The target is a tetratricopeptide repeat-containing protein from Archangiaceae, with this sequence: MRGRQRRTLDDLLREADLRENDGIFLRATALWKWALWLEPKRTELHERLASTYERMDLRIEAREHLRKAASHYTILGDVDRLVRTMERLQVLSPGK

The starting binder is an antibody Fv: VH: QVQLKQSDAELVKPGASVKISCKASGYDIARQLIHWVKQKPEQGLDWIGYIIAVLDLIKYNEKFKDKVTLTADKSSSTASMHLNSLTSEDSAVYFCKRTGINGDYWGQGTTLTVSS VL: DILMTQSHKFMSTSVGDRVSITCKASQDVSSYLAWYQQKPGRSPKVLIYSASNRATGVPDRFTGSGSGTDFTLTISNVQSEDLTDYFCQQNAGMQLTFGVGTKLELK

Co-folded model of the target and the binder:
Amino acid sequence: MRGRQRRTLDDLLREADLRENDGIFLRATALWKWALWLEPKRTELHERLASTYERMDLRIEAREHLRKAASHYTILGDVDRLVRTMERLQVLSPGK
Amino acid sequence: QVQLKQSDAELVKPGASVKISCKASGYDIARQLIHWVKQKPEQGLDWIGYIIAVLDLIKYNEKFKDKVTLTADKSSSTASMHLNSLTSEDSAVYFCKRTGINGDYWGQGTTLTVSS
Amino acid sequence: DILMTQSHKFMSTSVGDRVSITCKASQDVSSYLAWYQQKPGRSPKVLIYSASNRATGVPDRFTGSGSGTDFTLTISNVQSEDLTDYFCQQNAGMQLTFGVGTKLELK
Repeated sequence: MRGRQRRTLDDLLREADLRENDGIFLRATALWKWALWLEPKRTELHERLASTYERMDLRIEAREHLRKAASHYTILGDVDRLVRTMERLQVLSPGK
Repeated sequence: QVQLKQSDAELVKPGASVKISCKASGYDIARQLIHWVKQKPEQGLDWIGYIIAVLDLIKYNEKFKDKVTLTADKSSSTASMHLNSLTSEDSAVYFCKRTGINGDYWGQGTTLTVSS
Repeated sequence: DILMTQSHKFMSTSVGDRVSITCKASQDVSSYLAWYQQKPGRSPKVLIYSASNRATGVPDRFTGSGSGTDFTLTISNVQSEDLTDYFCQQNAGMQLTFGVGTKLELK
């Protein structure tokens, strides 16, 4: 009787969106991470995690996930997404 | 129609330099990830590096960083690899390839022969 | 650097046979592994990406399997045009490394 075994990726993504919209950010990050554990190649989830961490004013964690996204987009050769990701990284650079 | 056309085969003397070019048609080469690969007979393939010109992003395999310089020119839609101080160990077929979300495209190869 | 090892440089087979070509990574590359076919004088052609996904236009007789460090390219019902070179490539990092290749020959 493991109710969690029957959750789909779509269920996790939908709940994560709800928690983030409700401002329950810690729960949203946990759900995004669970979704990444199920499908590690879903690079956009790193961007979602980065956005949630940014809303929490956790810039180090946000940048770490954006670097992971940039690495994946480089591997994929998705230069358009890579350019956007690099721009976001620059915005989150340390103030000094 | 994505095509990569490489420059012709080269026969050069030791100590010289050479530039191998890779011209794209159908897209802006500056917004593509272009890898360069060396192939020697019976030794397989060695990755040289890549360039993403729009980001000024170039990465070299450490074993080639003192041998190779990668450039790209948007106006001619051409990526180039410059090899310096050539020795017989540089004799090989060199490929450019584009990696992208819609597939993997290779140039036809450029044979470099370094002969005394 | 991640070393990619193909244990057999040459393999003999017959048309219609099933053959398996192996590739071993020196460290965990997850499923970031591609297989290429290369005919003499030609550029490499991707057969398999992400360890098990056939590239567009690749016949069903080509299958890839494995994850982590051990990978296999299987050719069922070998055809005469399949008697050429095959090599693996890892792309787990931003640096690419390749196996030295396995030449498939007529027995």

Binder residues carry the prefix H: for the heavy chain or L: for the light chain, and residues without a prefix belong to the target. Numbering is sequential along each chain and follows no antibody scheme. All structures and outcomes are computed rather than measured, with each effect judged by comparing predicted interfaces.

The site centers on two helical stretches of the target joined by a short loop, Gly77 and Asp78. Thr74, Ile75 and Leu76 lead into this turn, and Val79, Asp80, Leu82 and Val83 follow it. Lys41 lies nearby in a separate loop.

In the starting model, H:Leu33 rests against Thr74 and Gly77, while H:Tyr50 and L:Met94 also meet Thr74. H:Ile101 lies against Asp78, H:Ile52 against Val79, and H:Leu55 against Leu82 and Val83. H:Arg31 forms a salt bridge with Asp80, and L:Ser31 a hydrogen bond with Lys41. Each mutant is built from and compared with the best design so far, called the reference, which at first is the starting Fv.

Changing L:Met94 to Leu, in CDR-L3, is predicted to be neutral. Methionine contacts Thr74, and the branched leucine reaches both Thr74 and Ile75. An added hydrophobic contact need not improve an interface, and neutral substitutions like this one are not carried forward.

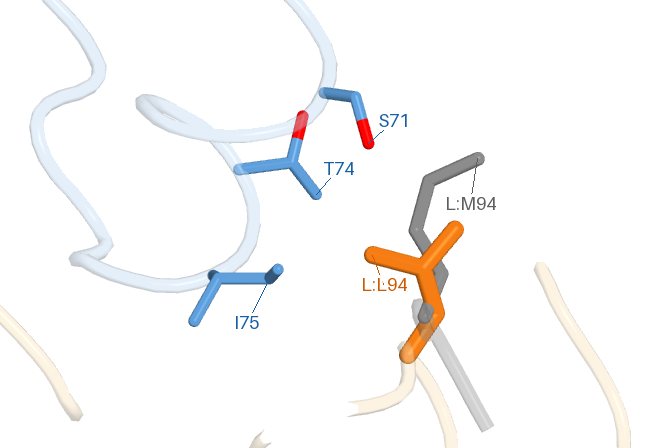
L:Met94 to Leu beside Ser71, Thr74 and Ile75, with the old side chain gray, the new one orange and target residues blue. In every panel, a dashed line is a polar contact in that particular model; the discussion ignores those that don't recur across predictions.

With L:Met94 to Thr, predicted binding is again about the same. The shorter, more polar threonine gives up the contact with Thr74 and finds no steady replacement. Since neither adding nor removing contact matters much, this side chain probably contributes little.

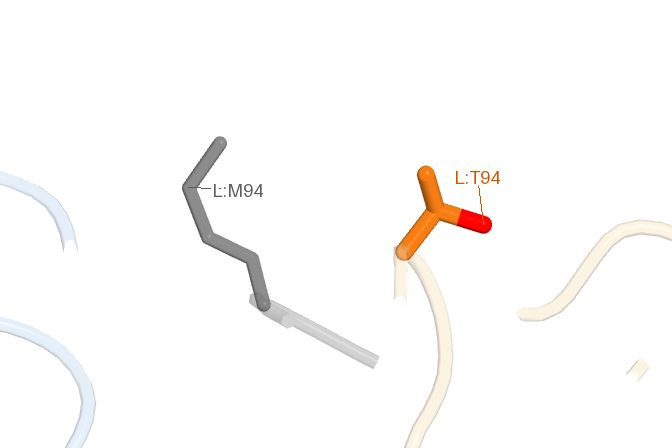
L:Met94 to Thr, with the old binder laid onto the new pose and no target residue close enough to draw.

The next mutant combines H:Leu55 to Met, H:Gly100 to Ser and L:Ser50 to Asp, and is expected to bind about as well as the reference. In CDR-H2, methionine keeps Leu82 and Val83 and extends to Met86. In CDR-H3, serine grazes Leu76, where glycine grazed both Leu76 and Gly77. In CDR-L2, aspartate turns a marginal contact with Lys41 into a salt bridge. Meanwhile L:Met94 loses its packing against Thr74. The effects may be small or may cancel, and the reference stands.

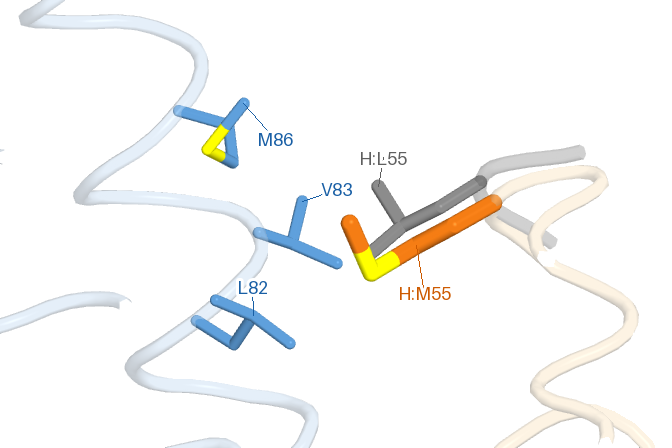
H:Leu55 to Met, shown with Leu82, Val83 and Met86.

Pairing H:Thr99 to Leu with L:Asn91 to Val gives a large predicted loss. In the reference, the CDR-H3 threonine lightly touches Ile75, Leu76 and Gly77, and the CDR-L3 asparagine just reaches Ile75. The mutant cannot be placed reliably on the target, so its contacts are unknown. The end of a helix often exposes backbone carbonyls, and nonpolar side chains may leave these without partners, but the two substitutions cannot be judged separately.

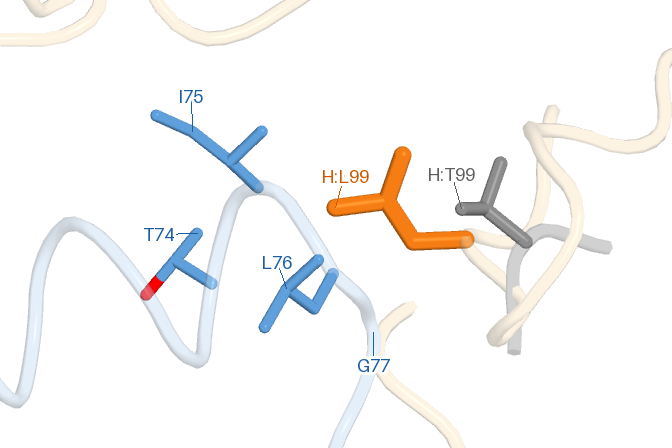
H:Thr99 to Leu, shown with Thr74, Ile75, Leu76 and Gly77.

The single mutant H:Leu55 to Tyr is predicted to bind worse. Where leucine covered Leu82 and Val83, tyrosine lies against Val79, Asp80 and Val83 and hydrogen bonds to Asp80. The pose shifts: H:Tyr50 leaves Thr74, H:Ile101 trades Asp78 for Leu76, H:Thr99 settles against Ile75, and L:Tyr32 meets Ser71. The ring seems to fit poorly where an aliphatic chain sat, and the new contacts apparently do not repay the rearrangement.

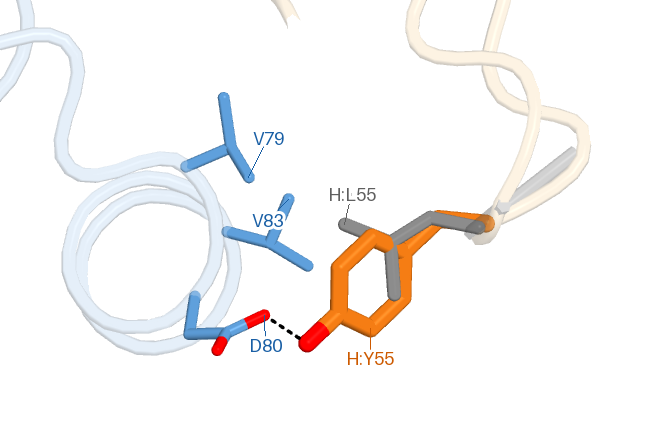
H:Leu55 to Tyr with Val79, Asp80 and Val83, the old binder laid onto the new pose.

A mutant carrying H:Val54 to Pro, L:Tyr32 to Phe and L:Gly93 to Gln is expected to be a much weaker binder. The original residues make little contact: H:Val54 brushes Val79 and Val83, L:Tyr32 brushes Lys41 and His72, and L:Gly93 has no steady partner. No dependable pose emerges for the mutant, and these slight contacts do not explain the loss. Adding a proline or removing a glycine restricts the backbone, so altered loop shape is one possibility.

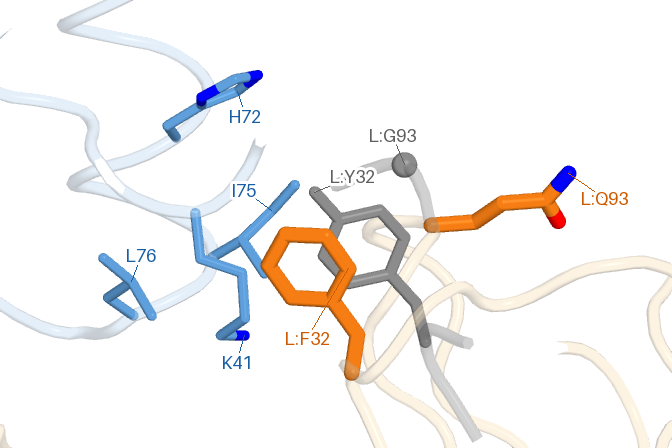
L:Tyr32 to Phe and L:Gly93 to Gln, shown with Lys41, His72, Ile75 and Leu76.

In CDR-H1, H:Leu33 to Trp is predicted to be strongly deleterious. Leucine sits against Thr74 and Gly77, whereas the tryptophan mutant has no well-defined placement. Because Gly77 lacks a side chain, the binder can approach the target backbone closely here, and there is probably too little room for an indole ring.

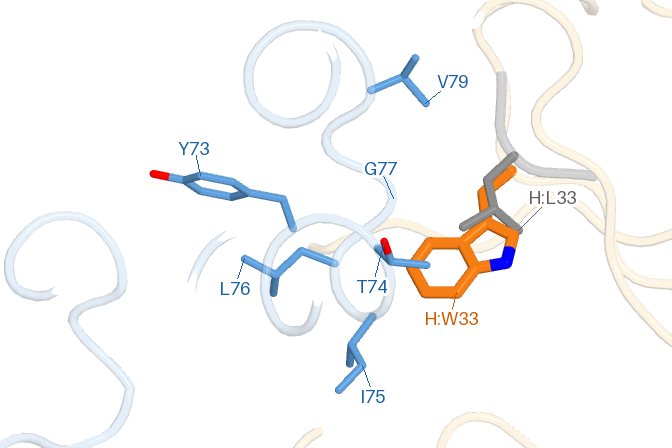
H:Leu33 to Trp laid onto the earlier design's pose, with Tyr73, Thr74, Ile75, Leu76, Gly77 and Val79.

At the same position, H:Leu33 to Ala also brings a large predicted loss. The pose is again uncertain, and a methyl group is presumably too short to fill the space against Thr74 and Gly77. Together, the two mutants suggest that this position needs a side chain of intermediate size.

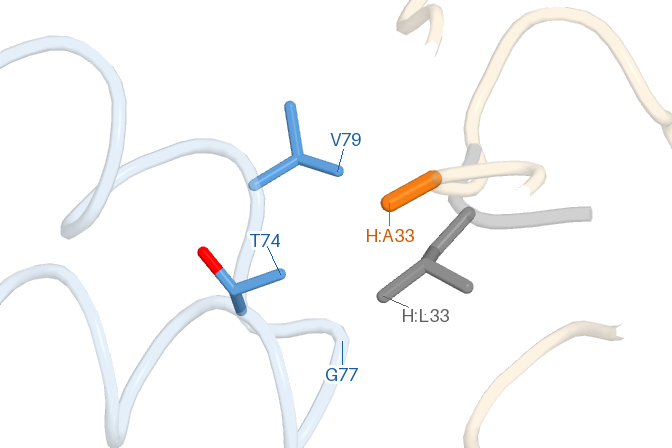
H:Leu33 to Ala, shown with Thr74, Gly77 and Val79.

Combining H:Arg31 to Ile with H:Ile101 to Phe leaves predicted binding about unchanged. The salt bridge to Asp80 and the packing against Asp78 both disappear. The Fv adopts a different pose, with H:Ile31 against Leu89 and Gln90 and H:Phe101 against Arg84. A similar outcome can thus hide a different interface, so this says little about what the original pose can spare. The reference is retained.

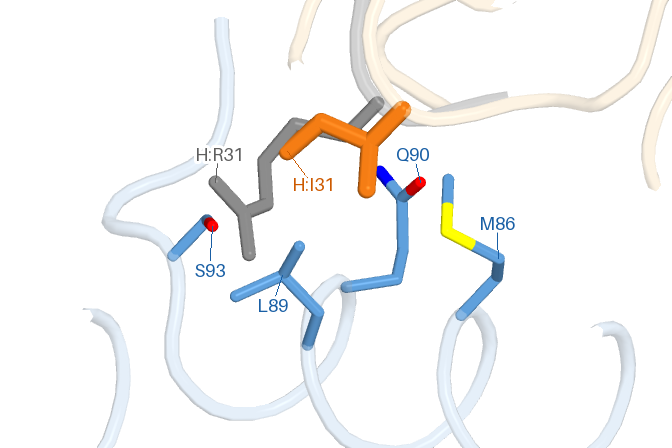
H:Arg31 to Ile with Met86, Leu89, Gln90 and Ser93, the old binder laid onto the new pose.

In the light chain, L:Ser31 to Val, L:Tyr32 to Leu and L:Ser50 to Thr are together predicted to be neutral. The hydrogen bond from L:Ser31 to Lys41 gives way to packing by both the valine and the threonine. L:Leu32 skims Ile75, where tyrosine skimmed Lys41 and His72. Lysine has a hydrocarbon stem below its charged tip, which may let packing stand in for a polar contact. None of these substitutions is kept.

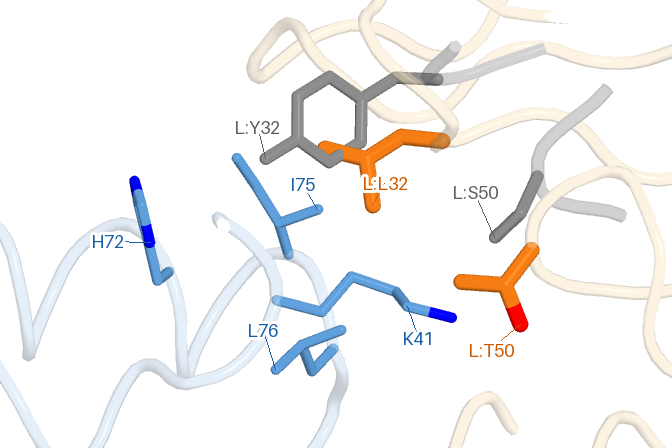
L:Tyr32 to Leu and L:Ser50 to Thr, shown with Lys41, His72, Ile75 and Leu76.

The mutant H:Thr99 to Gln is predicted to bind better and becomes the reference. Both side chains only lightly touch Ile75, Leu76 and Gly77, so the contacts do not account for the gain. A longer side chain ending in an amide may better suit the backbone of the turn. That would agree with the earlier predicted loss with leucine here, although that mutant also altered L:Asn91.

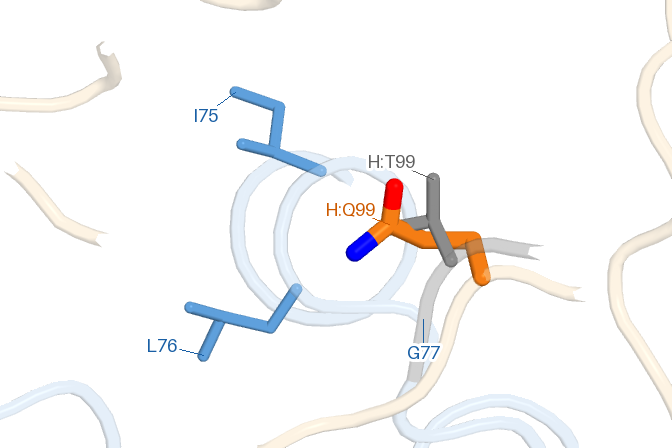
H:Thr99 to Gln, shown with Ile75, Leu76 and Gly77.

On this new background, H:Ile52 to Asn is expected to make a far weaker binder. The CDR-H2 isoleucine lies against Val79, and with asparagine the model finds no trustworthy pose. Asparagine is only somewhat smaller but much more polar, so the likely cost is the loss of hydrophobic cover for the valine.

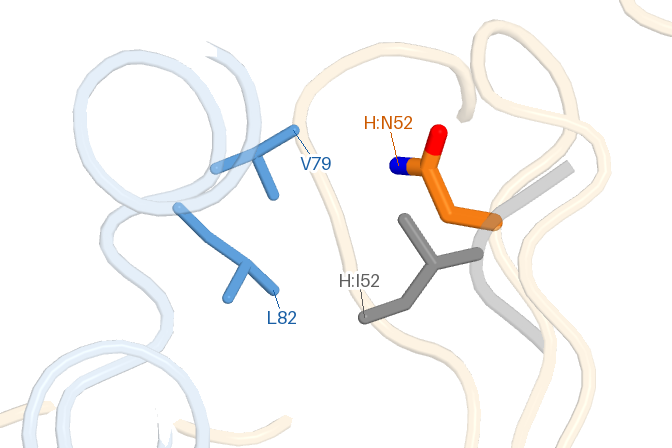
H:Ile52 to Asn, shown with Val79 and Leu82.

For H:Ile52 to Phe, the predicted loss is likewise large. The mutant has no reliable pose in which to examine the Val79 contact. Hydrophobicity alone appears insufficient: a broad, flat ring probably cannot fit where the compact, branched isoleucine does.

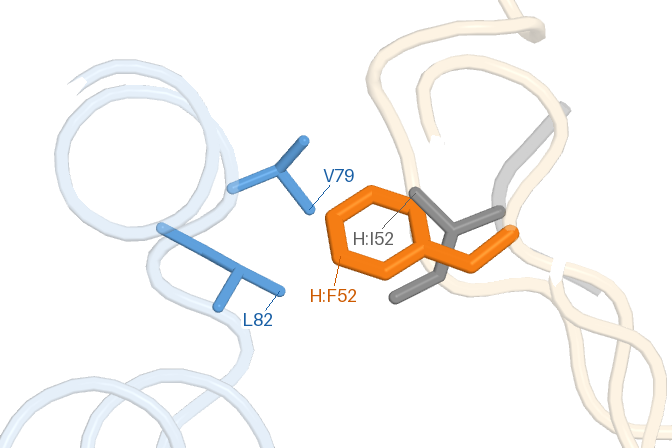
H:Ile52 to Phe laid onto the earlier design's pose, with Val79 and Leu82.

Making H:Leu57 to Met together with L:Ser30 to Asp yields a predicted gain, and both enter the reference. The CDR-H2 leucine had no steady contact, but the longer methionine reaches Leu82. In CDR-L1, aspartate forms a salt bridge with Lys41, which serine only grazed. H:Gln99 also acquires a hydrogen bond to the backbone of Ile75. Each contact is chemically sensible, but neither substitution can be credited alone, and an earlier mutant bridged Lys41 from L:Asp50 with no net predicted benefit.

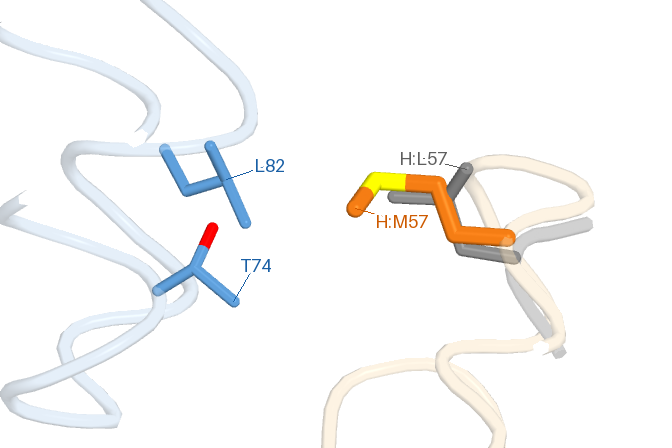
H:Leu57 to Met, shown with Thr74 and Leu82.

L:Met94 to Thr, now made in the updated reference, is once more predicted to be neutral. Methionine here contacts both Thr74 and Ile75, and threonine holds neither. Methionine stays, but the position looks tolerant in both backgrounds.

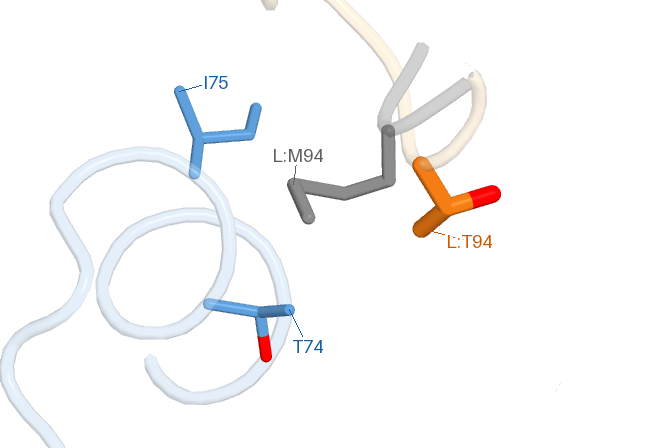
L:Met94 to Thr, shown with Thr74 and Ile75.

With H:Leu33 to Met, H:Gly100 to Val and H:Ile101 to Pro, the Fv is expected to be a stronger binder, and all three are carried forward. Their own contacts hardly change. Methionine, like leucine in the preceding reference, lightly touches Thr74, Gly77 and Val79. Valine skims Leu76 and Gly77 as glycine did, and proline takes over the packing against Asp78.

Elsewhere, H:Gln99 gains a hydrogen bond to the backbone of Leu76, while L:Met94 loses Ile75. Valine and proline may stiffen CDR-H3 and help position the neighboring glutamine, though no mutant isolates their effects. Methionine is close to leucine in volume, consistent with the size preference inferred for its position.

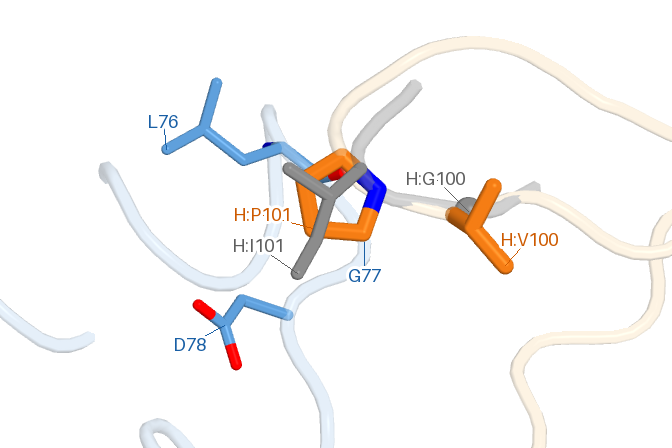
H:Ile101 to Pro and H:Gly100 to Val, shown with Leu76, Gly77 and Asp78.

Within CDR-L1, L:Asp30 to Thr plus L:Tyr32 to Arg is predicted to be deleterious. Threonine loses the salt bridge to Lys41 and makes no steady contact. The tyrosine, which by now hydrogen bonds to His72 and lies against His72 and Ile75, gives way to an arginine that keeps only Ile75. Either loss could matter, as could the more positive charge near Lys41.

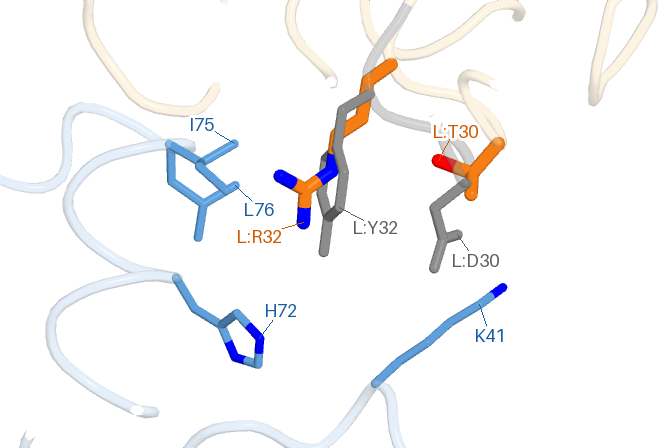
L:Tyr32 to Arg and L:Asp30 to Thr, shown with Lys41, His72, Ile75 and Leu76.

The mutant with H:Leu55 to Gly, H:Val100 to Ile and L:Asp30 to Tyr is predicted to bind far worse. Glycine abandons Leu82, Val83 and Met86, and tyrosine offers no steady contact in place of the Lys41 salt bridge. Isoleucine grazes Leu76 and Gly77 as valine did, yet the adjacent H:Gln99 loses its backbone hydrogen bonds and its packing against Gly77. H:Met33 gains packing against Thr74 and Gly77, evidently too little to compensate. With so much of the interface disturbed, no single substitution can be blamed.

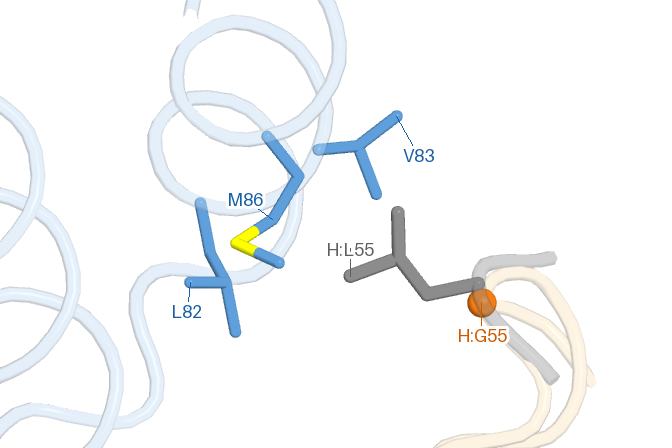
H:Leu55 to Gly, shown with Leu82, Val83 and Met86.

The best design overall carries H:Leu33 to Met, H:Leu57 to Met, H:Thr99 to Gln, H:Gly100 to Val, H:Ile101 to Pro and L:Ser30 to Asp. It is predicted to bind far better than the starting Fv, with moderate confidence in the modelled interface.

Its sequence is: VH: QVQLKQSDAELVKPGASVKISCKASGYDIARQMIHWVKQKPEQGLDWIGYIIAVLDMIKYNEKFKDKVTLTADKSSSTASMHLNSLTSEDSAVYFCKRQVPNGDYWGQGTTLTVSS VL: DILMTQSHKFMSTSVGDRVSITCKASQDVDSYLAWYQQKPGRSPKVLIYSASNRATGVPDRFTGSGSGTDFTLTISNVQSEDLTDYFCQQNAGMQLTFGVGTKLELK

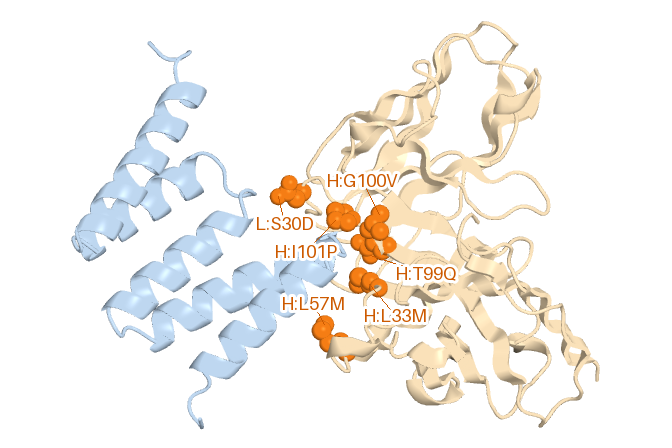
The final complex, with the target pale blue, the binder pale orange and side chains that differ from the start as orange spheres.

Against this target, the predictions favor a binder that meets the backbone at the turn with polar groups. H:Gln99, the only substitution with a predicted gain on its own, ends up hydrogen bonded to the backbone of Ile75 and Leu76, and L:Asn91 also bonds to that of Ile75. H:Val100, H:Pro101 and H:Met33 are favored as a group around the same turn. Position H:33 appears to need a medium-sized hydrophobic residue such as leucine or methionine.

Along the following helix, the predictions favor nonaromatic hydrophobic side chains: isoleucine at H:52 for Val79, leucine or perhaps methionine at H:55 for Leu82, Val83 and Met86, and methionine at H:57 for Leu82. The last is favored jointly with L:Asp30, which joins L:Ser31 in holding Lys41. The best model also keeps L:Tyr32 against His72 and Ile75, and H:Arg31 paired with Asp80, though neither is tested alone. Position L:94 accepts methionine, leucine or threonine about equally.

The predictions argue against aromatic bulk at H:33, H:52 and H:55, a very small residue at H:33, and a polar one at H:52. Less firmly, because the evidence comes from combined substitutions, they also discourage stripping the side chain from H:55, removing the negative charge at L:30, and making both H:99 and L:91 nonpolar.